Mutations in a nanobody modelled against a Vibrio thalassae diguanylate cyclase

The nanobody covered a surface of the Vibrio thalassae diguanylate cyclase where hydrophobic strand residues lay beside a helix bearing tyrosines and charged side chains. All structures, and all gains or losses in binding described here, were estimated by computation rather than measured.

Target sequence: MIIIDIDDFKNINDTYGHIQGDKVIKVVANTLRSLLNNDYVLARIGGEEFALAYVYQGFEYSYQLSQNICRSVREAKVNDACTSPVTVSVGCAIYEAATEFETLYEADKLMYAAKKQGKNRAVVELLSSREKRMSVID

Starting nanobody sequence: EVQLVESGGGLVQAGGSLRLSCAASGSTFSLSLMRWYRQAPGKQRELVASIGGGGSSYYVDSVKGRFTISRDNAENTLYLQMNSLKPEDTAVYYCWDLTVRGTIEAYWGQGTQVTVSS

A model of the two together, with the target as the first chain:
């Protein structure tokens, strides 16, 4: 389970207006869809937040997906009016036999940890062992 | 369909206490992640606290030790106990629920006003 939040989204709205903020949301949503195969659920869960459920394919897959989310959003071109890169903070919680019930809460907690640790990054945890890895994108 | 209705807001003096409730109605599945948010006049909506279905909770620093999030799964009700209230806590408080029913769905309440006078 992955939770994604757009970094500094209020600042984007304040600087470029709400029409531009809406375009940023659409670009982020399209970027997320482009990274995924047919076996996923992606939902907008707040004004600037997304939740992603996908088929577990190993810890390394989840880590690389989380890292690619951060990278692909930062590299996405919104339009000529938005000159600053858009970034996201990502929490990824993995439990091979877990219900979505606890995995959502743990992914939320990891996403807020990513924000506290400097934004524009993912925190990924295998909940069965509590093994945690942080992905920082230059 | 889920509907969320907040209650328990009102006017209270600084140092006082309030208990907010959020009643969930309609069809409910996994109540896996619930949150309280607040929005002060002229400010953006901000997280206050989160709670998982197992009862684990997380708080923003400005409310730690003063607020307690809890849930009653038998009654489909989310609570926020607010103690040692400050004028800075004045806001509209919103309940938020994230559920999974073969897809991921988020629901917002209408909000309840909390006003803390000095």
């Amino acid at each position: 389970m992955i939770i994604i939040d757009i970094d500094d989204f209020k600042n984007i709205n304040d600087t470029y207006g709400h029409i531009q903020g809406d375009k940023v949301i659409k670009v982020v949503a399209n970027t997320l869809r482009s990274l995924l195969n047919n076996d996923y659920v992606l939902a907008r869960i707040g004004g600037e937040e997304f939740a992603l459920a996908y088929v577990y394919q190993g810890f390394e897959y989840s880590y690389q997906l989380s890292q690619n989310i951060c990278r692909s959003v930062r590299e996405a071109k919104v339009n000529d009016a938005c000159t600053s890169p858009v970034t996201v903070s990502v929490g990824c919680a993995i439990y091979e036999a877990a219900t979505e019930f606890e995995t959502l809460y743990e992914a939320d907690k990891l996403m807020y940890a990513a924000k506290k640790q400097g934004k524009n990054r993912a925190v990924v945890e295998l909940l069965s062992s509590r093994e945690k890895r942080m992905s920082v994108i230059d | 369909e889920v509907q969320l209705v907040e209650s328990g807001g009102g006017l209270v003096q600084a140092g006082g206490s309030l208990r907010l409730s959020c009643a969930a109605s309609g069809s409910t599945f996994s109540l896996s992640l619930m949150r309280w948010y607040r929005q002060a006049p002229g400010k953006q909506r901000e997280l206050v606290a989160s709670i998982g279905g197992g009862g684990s909770s997380y708080y923003v620093d400005s409310v730690k030790g003063r607020f307690t999030i809890s849930r009653d799964n038998a009654e489909n009700t989310l609570y926020l106990q607010m103690n040692s209230l400050k004028p800075e806590d004045t806001a509209v408080y919103y309940c938020w629920d994230l559920t999974v029913r073969g897809t991921i769905e988020a629901y917002w309440g209408q909000g309840t006003q909390v006003t803390v006078s000095s």

Residues were numbered sequentially along each chain, without an antibody numbering scheme. Each mutant carried a pair of nanobody mutations and was compared with the parent, the best design up to that point.

The first mutant combined Y58F in CDR2 with V100L in CDR3. Tyr58 had rested against target Tyr112, and Val100 against target Leu104. With these mutations introduced, the predicted affinity rose, and both were kept. Phe58 lay along target Tyr105, Asp108, Lys109 and Tyr112, whereas Leu100 only grazed the target. Nanobody Val60 also reached target Tyr112, and nanobody Asp61 formed a salt bridge with target Lys116. Losing the hydroxyl may have let the ring settle against the helix, although neither mutation was tested alone.

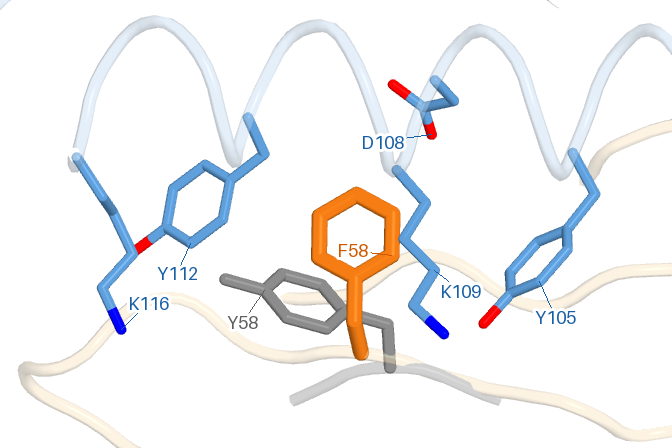
Y58F beside target Tyr105, Asp108, Lys109, Tyr112 and Lys116, with the old side chain gray, the new one orange and target residues blue. Here and below, any dashes link polar atoms that lie close in one sampled model; the text counts only contacts that most of the models share.

L33F in CDR1 was paired with S57R in CDR2. Leu33 had contacted target Leu104, Tyr105 and Asp108, while Ser57 shared a backbone hydrogen bond with target Tyr105. On this prediction, the pair would make binding weaker, and it was dropped. No reliable pose emerged, so crowding of the helix by the larger ring remained only a possibility.

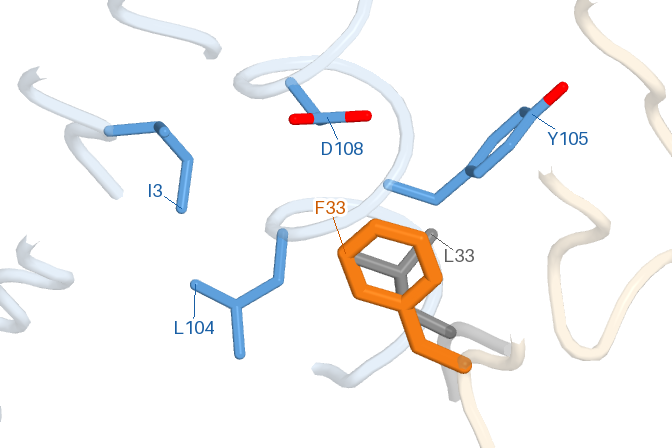
L33F near target Ile3, Leu104, Tyr105 and Asp108.

W96P and L98F altered CDR3 residues that both leaned on target Ile45, with Trp96 also hydrogen-bonded to its backbone. Relative to the parent, they greatly weakened the predicted association and were discarded. The complex could not be modelled with confidence. Proline lacks both the indole's surface and its hydrogen-bond donor, and may also have distorted the base of CDR3.

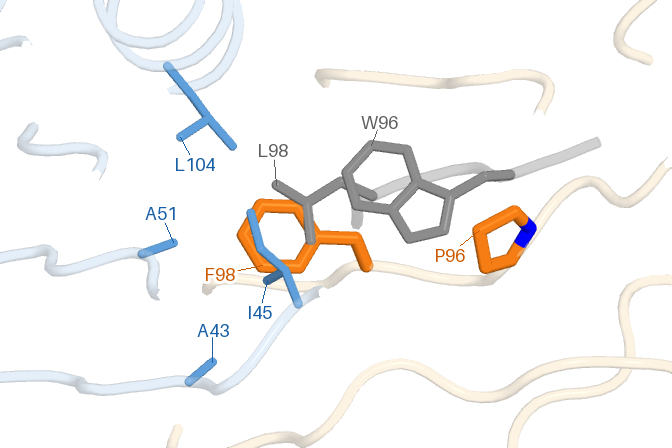
W96P and L98F near target Ala43, Ile45, Ala51 and Leu104.

S32Y changed a CDR1 residue with no steady target contact, and I104E replaced a CDR3 isoleucine seated on target Val41, Ala43 and Ala51. This mutant was predicted to bind much less tightly than the parent and was set aside. Its pose was uncertain, but burying a carboxylate among nonpolar side chains would probably have been costly.

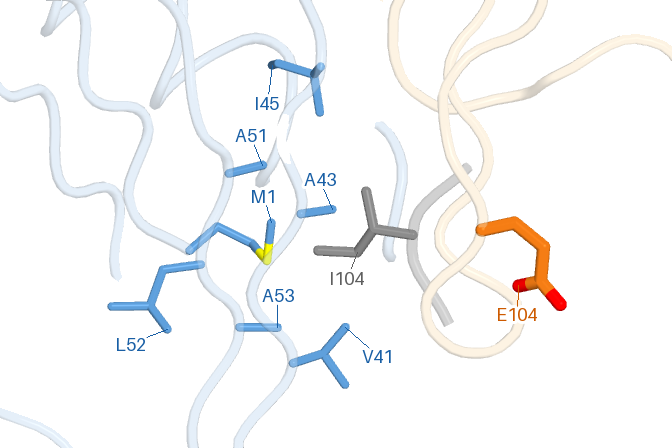
I104E overlaid on the parent's pose, with target Met1, Val41, Ala43, Ile45, Ala51, Leu52 and Ala53.

G53Y, at a CDR2 glycine that just brushed target Phe101, accompanied I104F, at the same isoleucine on the strand patch. With these in place, the computed affinity rose sharply, and this mutant became the parent. Tyr53 packed against target Phe101. Phe104 retained the isoleucine's partners and extended to target Met1, Leu52, Ala53 and Leu104. Both rings plausibly buried more hydrophobic surface, though their shares could not be separated.

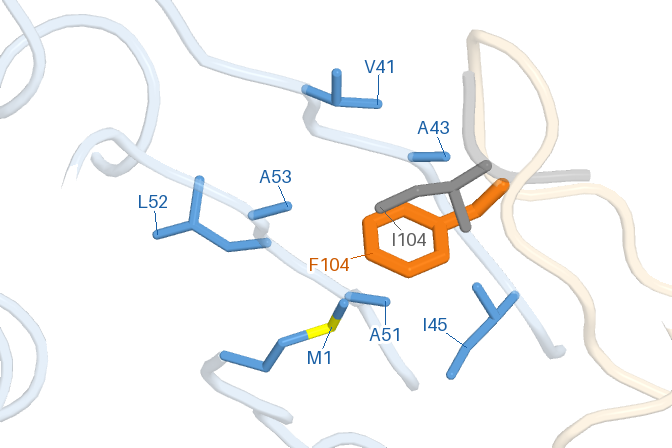
I104F among target Met1, Val41, Ala43, Ile45, Ala51, Leu52 and Ala53.

Y59G removed a CDR2 side chain that skimmed target Tyr112, while F104W enlarged the ring covering the strand patch. Binding was predicted to be weaker, and neither was kept. Gly59 made no steady contact, and Trp104 lost target Val41 and Leu104. Nanobody Asp61 gained a backbone hydrogen bond with target Tyr112, but nanobody Leu100 left target Glu100. The indole may have fitted less well, or the glycine may have loosened CDR2.

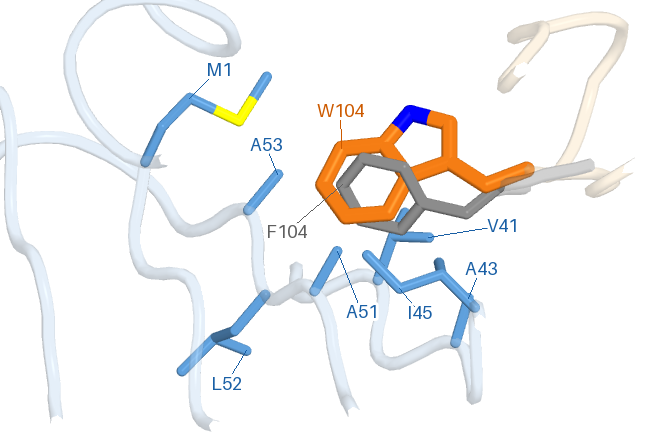
F104W among target Met1, Val41, Ala43, Ile45, Ala51, Leu52 and Ala53.

F58W and F104V changed the phenylalanines lying on the helix and the strands, respectively. Against the parent, they markedly weakened the modelled association and were rejected. Trp58 preserved the helix contacts and added a hydrogen bond to target Asp108, but Val104 reached only target Val41 and Ala43. The likelier cause was that valine left much of the hydrophobic patch uncovered.

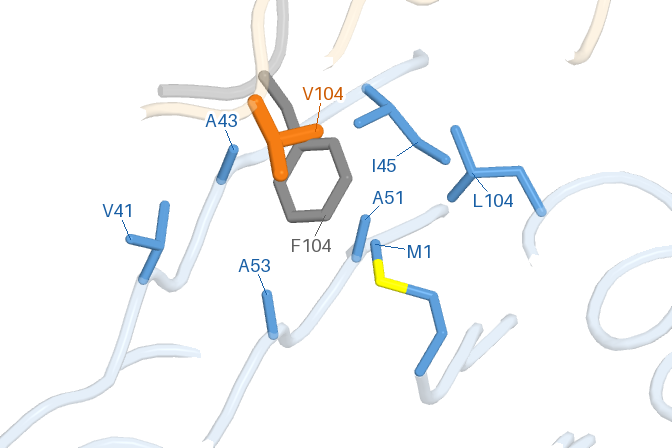
F104V among target Met1, Val41, Ala43, Ile45, Ala51, Ala53 and Leu104.

S32D and G52T affected residues in light contact with target Phe101 and Tyr105, respectively. The mutant was expected to bind far less tightly, and the parent was retained. No dependable pose was found. A charge beside an aromatic ring, or a branched side chain where glycine had left little room, might have been responsible.

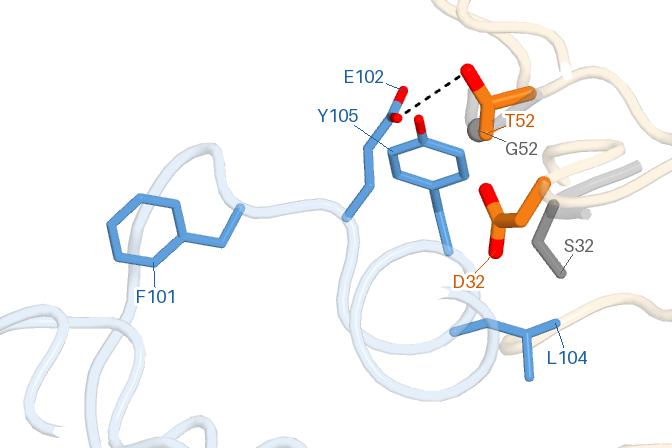
S32D and G52T near target Phe101, Glu102, Leu104 and Tyr105.

F58R replaced the ring spanning the helix from target Tyr105 to Tyr112, and F104I restored the original residue on the strand patch. With this pair, the predicted affinity fell steeply, and it was not carried forward. Arg58 formed a salt bridge with target Asp108 but lost target Tyr105 and Lys109, while Ile104 lost target Ala53 and Leu104. Nanobody Ser50, Val60 and Asp61 also released the helix. The new ion pair apparently could not offset these losses.

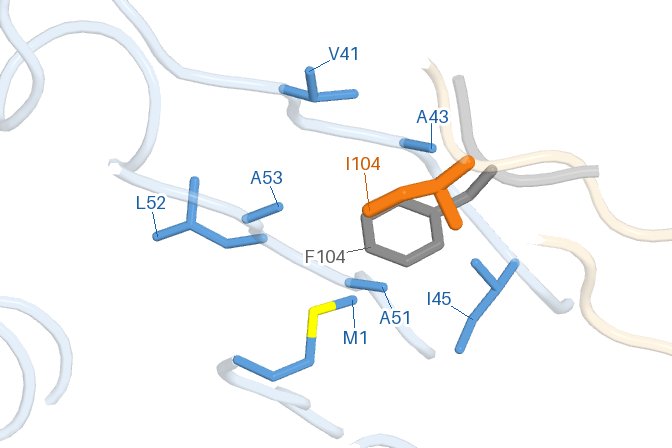
F104I among target Met1, Val41, Ala43, Ile45, Ala51, Leu52 and Ala53.

S57Y changed the serine linked by a backbone hydrogen bond to target Tyr105, and A106K changed a CDR3 alanine resting on target Ile45. According to the prediction, they would make binding weaker, so both were dropped. Tyr57 kept the hydrogen bond, and Lys106 stayed on target Ile45 while adding a bond to its backbone. These contacts did not explain the decline.

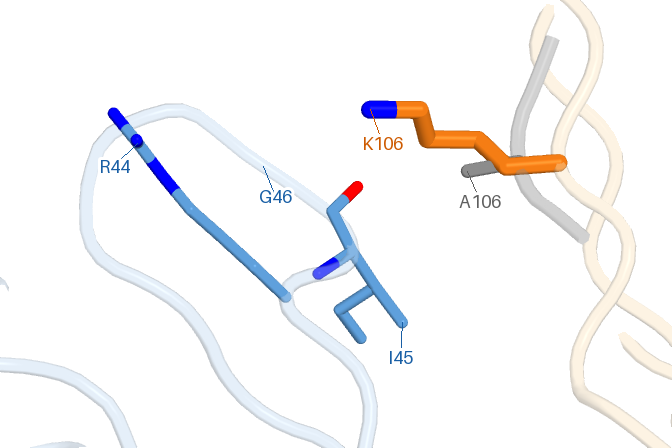
A106K beside target Arg44, Ile45 and Gly46.

R35K altered the CDR1 arginine that formed salt bridges with target Glu49 and Asp108, while L100S replaced a leucine lying against target Glu100. Compared with the parent, they severely weakened the computed association and were discarded. Ser100 hydrogen-bonded to target Glu100, but Lys35 bridged only to target Asp108, which lost its contacts with nanobody Ser50 and Phe58. Lysine probably could not span both carboxylates as the broader guanidinium group had.

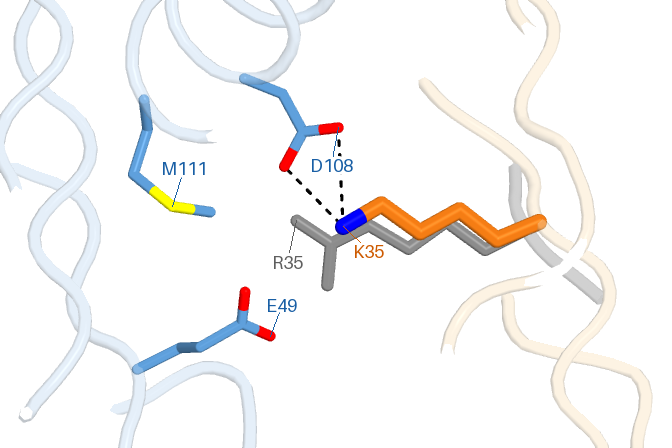
R35K near target Glu49, Asp108 and Met111.

L33R replaced the leucine nestled against target Leu104, Tyr105 and Asp108, and S56M changed a CDR2 serine touching target Tyr105. This mutant was predicted to bind much more loosely than the parent and was not retained. It could not be placed reliably. Despite the nearby aspartate, the site may have required leucine's compact, nonpolar shape.

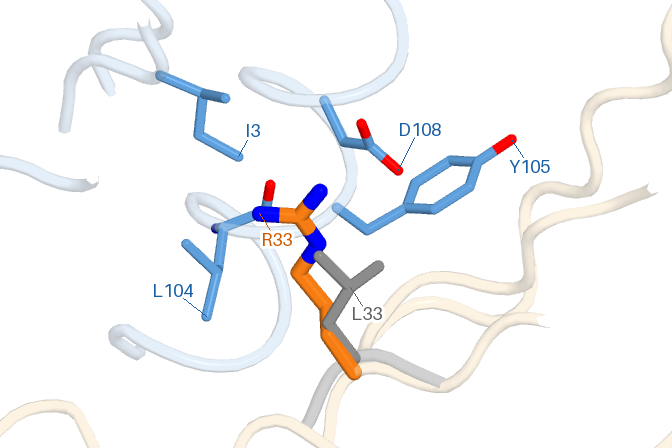
L33R overlaid on the parent's pose, with target Ile3, Leu104, Tyr105 and Asp108.

S50Y enlarged the CDR2 serine hydrogen-bonded to target Asp108, and Y53F removed the hydroxyl from the ring on target Phe101. With both present, the modelled affinity dropped greatly, and the parent stood. The pose was unresolved. Forcing tyrosine into a small polar site seemed the more disruptive change, though it was not isolated.

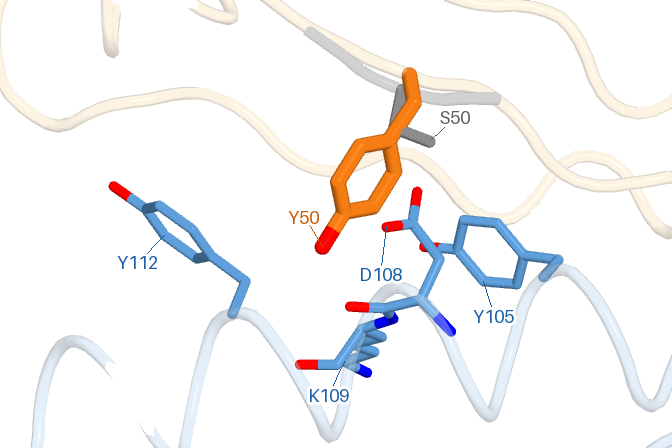
S50Y overlaid on the parent's pose, with target Tyr105, Asp108, Lys109 and Tyr112.

L31F in CDR1 and G54K in CDR2 changed residues that had no steady target contact in the parent. On this estimate, they would make binding stronger, and both were adopted. Phe31 lay against target Glu100 and Phe101. Lys54 packed against target Glu102, and both it and nanobody Tyr53 shared backbone hydrogen bonds with that residue, though no salt bridge appeared. Nanobody Leu100 lost target Glu100, and nanobody Phe104 lost target Met1. Fuller coverage of the loop and the adjoining helix presumably outweighed those losses.

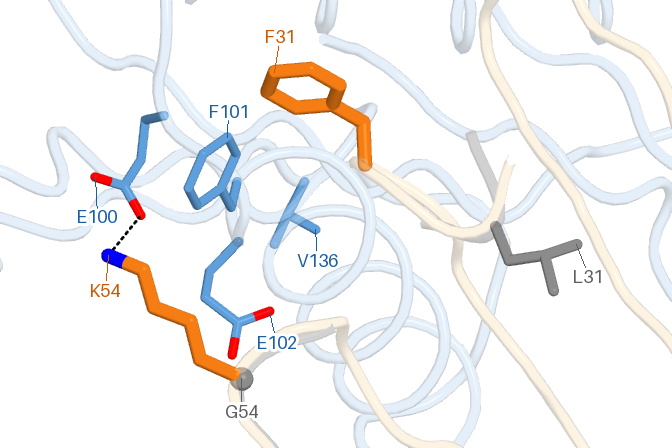
L31F and G54K near target Glu100, Phe101, Glu102 and Val136.

L33M and F58T changed residues that both contacted target Tyr105 and Asp108, with Phe58 also covering target Lys109 and Tyr112. The mutant was computed to bind far less tightly than the parent and was rejected. No trustworthy pose resulted. Threonine was probably too small to replace the ring, and flexible methionine may have fitted less snugly than leucine.

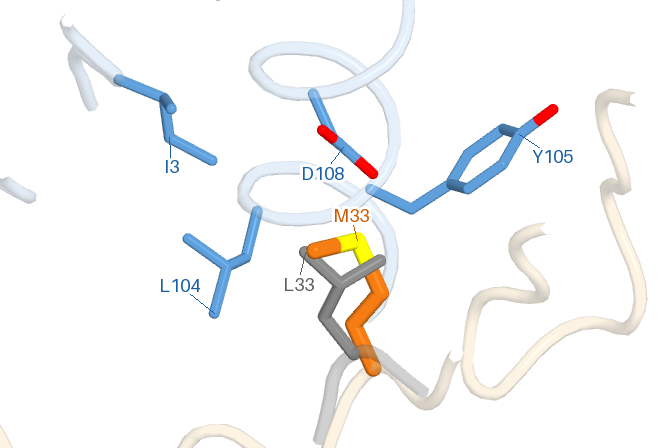
L33M overlaid on the parent's pose, with target Ile3, Leu104, Tyr105 and Asp108.

The best design carried L31F, G53Y, G54K, Y58F, V100L and I104F. It had a confidently modelled interface and was predicted to bind much more strongly than the starting nanobody.

Final nanobody sequence: EVQLVESGGGLVQAGGSLRLSCAASGSTFSFSLMRWYRQAPGKQRELVASIGYKGSSFYVDSVKGRFTISRDNAENTLYLQMNSLKPEDTAVYYCWDLTLRGTFEAYWGQGTQVTVSS

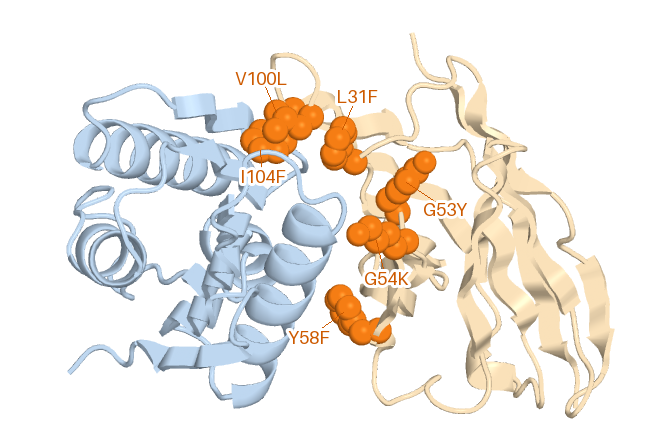
The final complex, with the target pale blue, the nanobody pale orange and side chains differing from the start as orange spheres.

Overall, the predictions favored aromatic cover on three parts of the target: nanobody Phe104 on the strands around Val41, Ala43 and Ala51, nanobody Phe58 on the helix from Tyr105 to Tyr112, and nanobody Phe31 and Tyr53 at Phe101, with Lys54 alongside at target Glu102. They also favored keeping nanobody Arg35 between target Glu49 and Asp108, a small hydrogen-bonding residue at position 50, glycine at 52, leucine at 33, and Trp96 and Leu98 near target Ile45. Because mutations came in pairs, each preference was an inference. Mutants fared worse with a charged, smaller or larger residue in place of nanobody Phe104, with any tested replacement for Leu33, or with added bulk at 50, 52 or 57, and a new hydrogen bond or salt bridge did not make up for lost packing.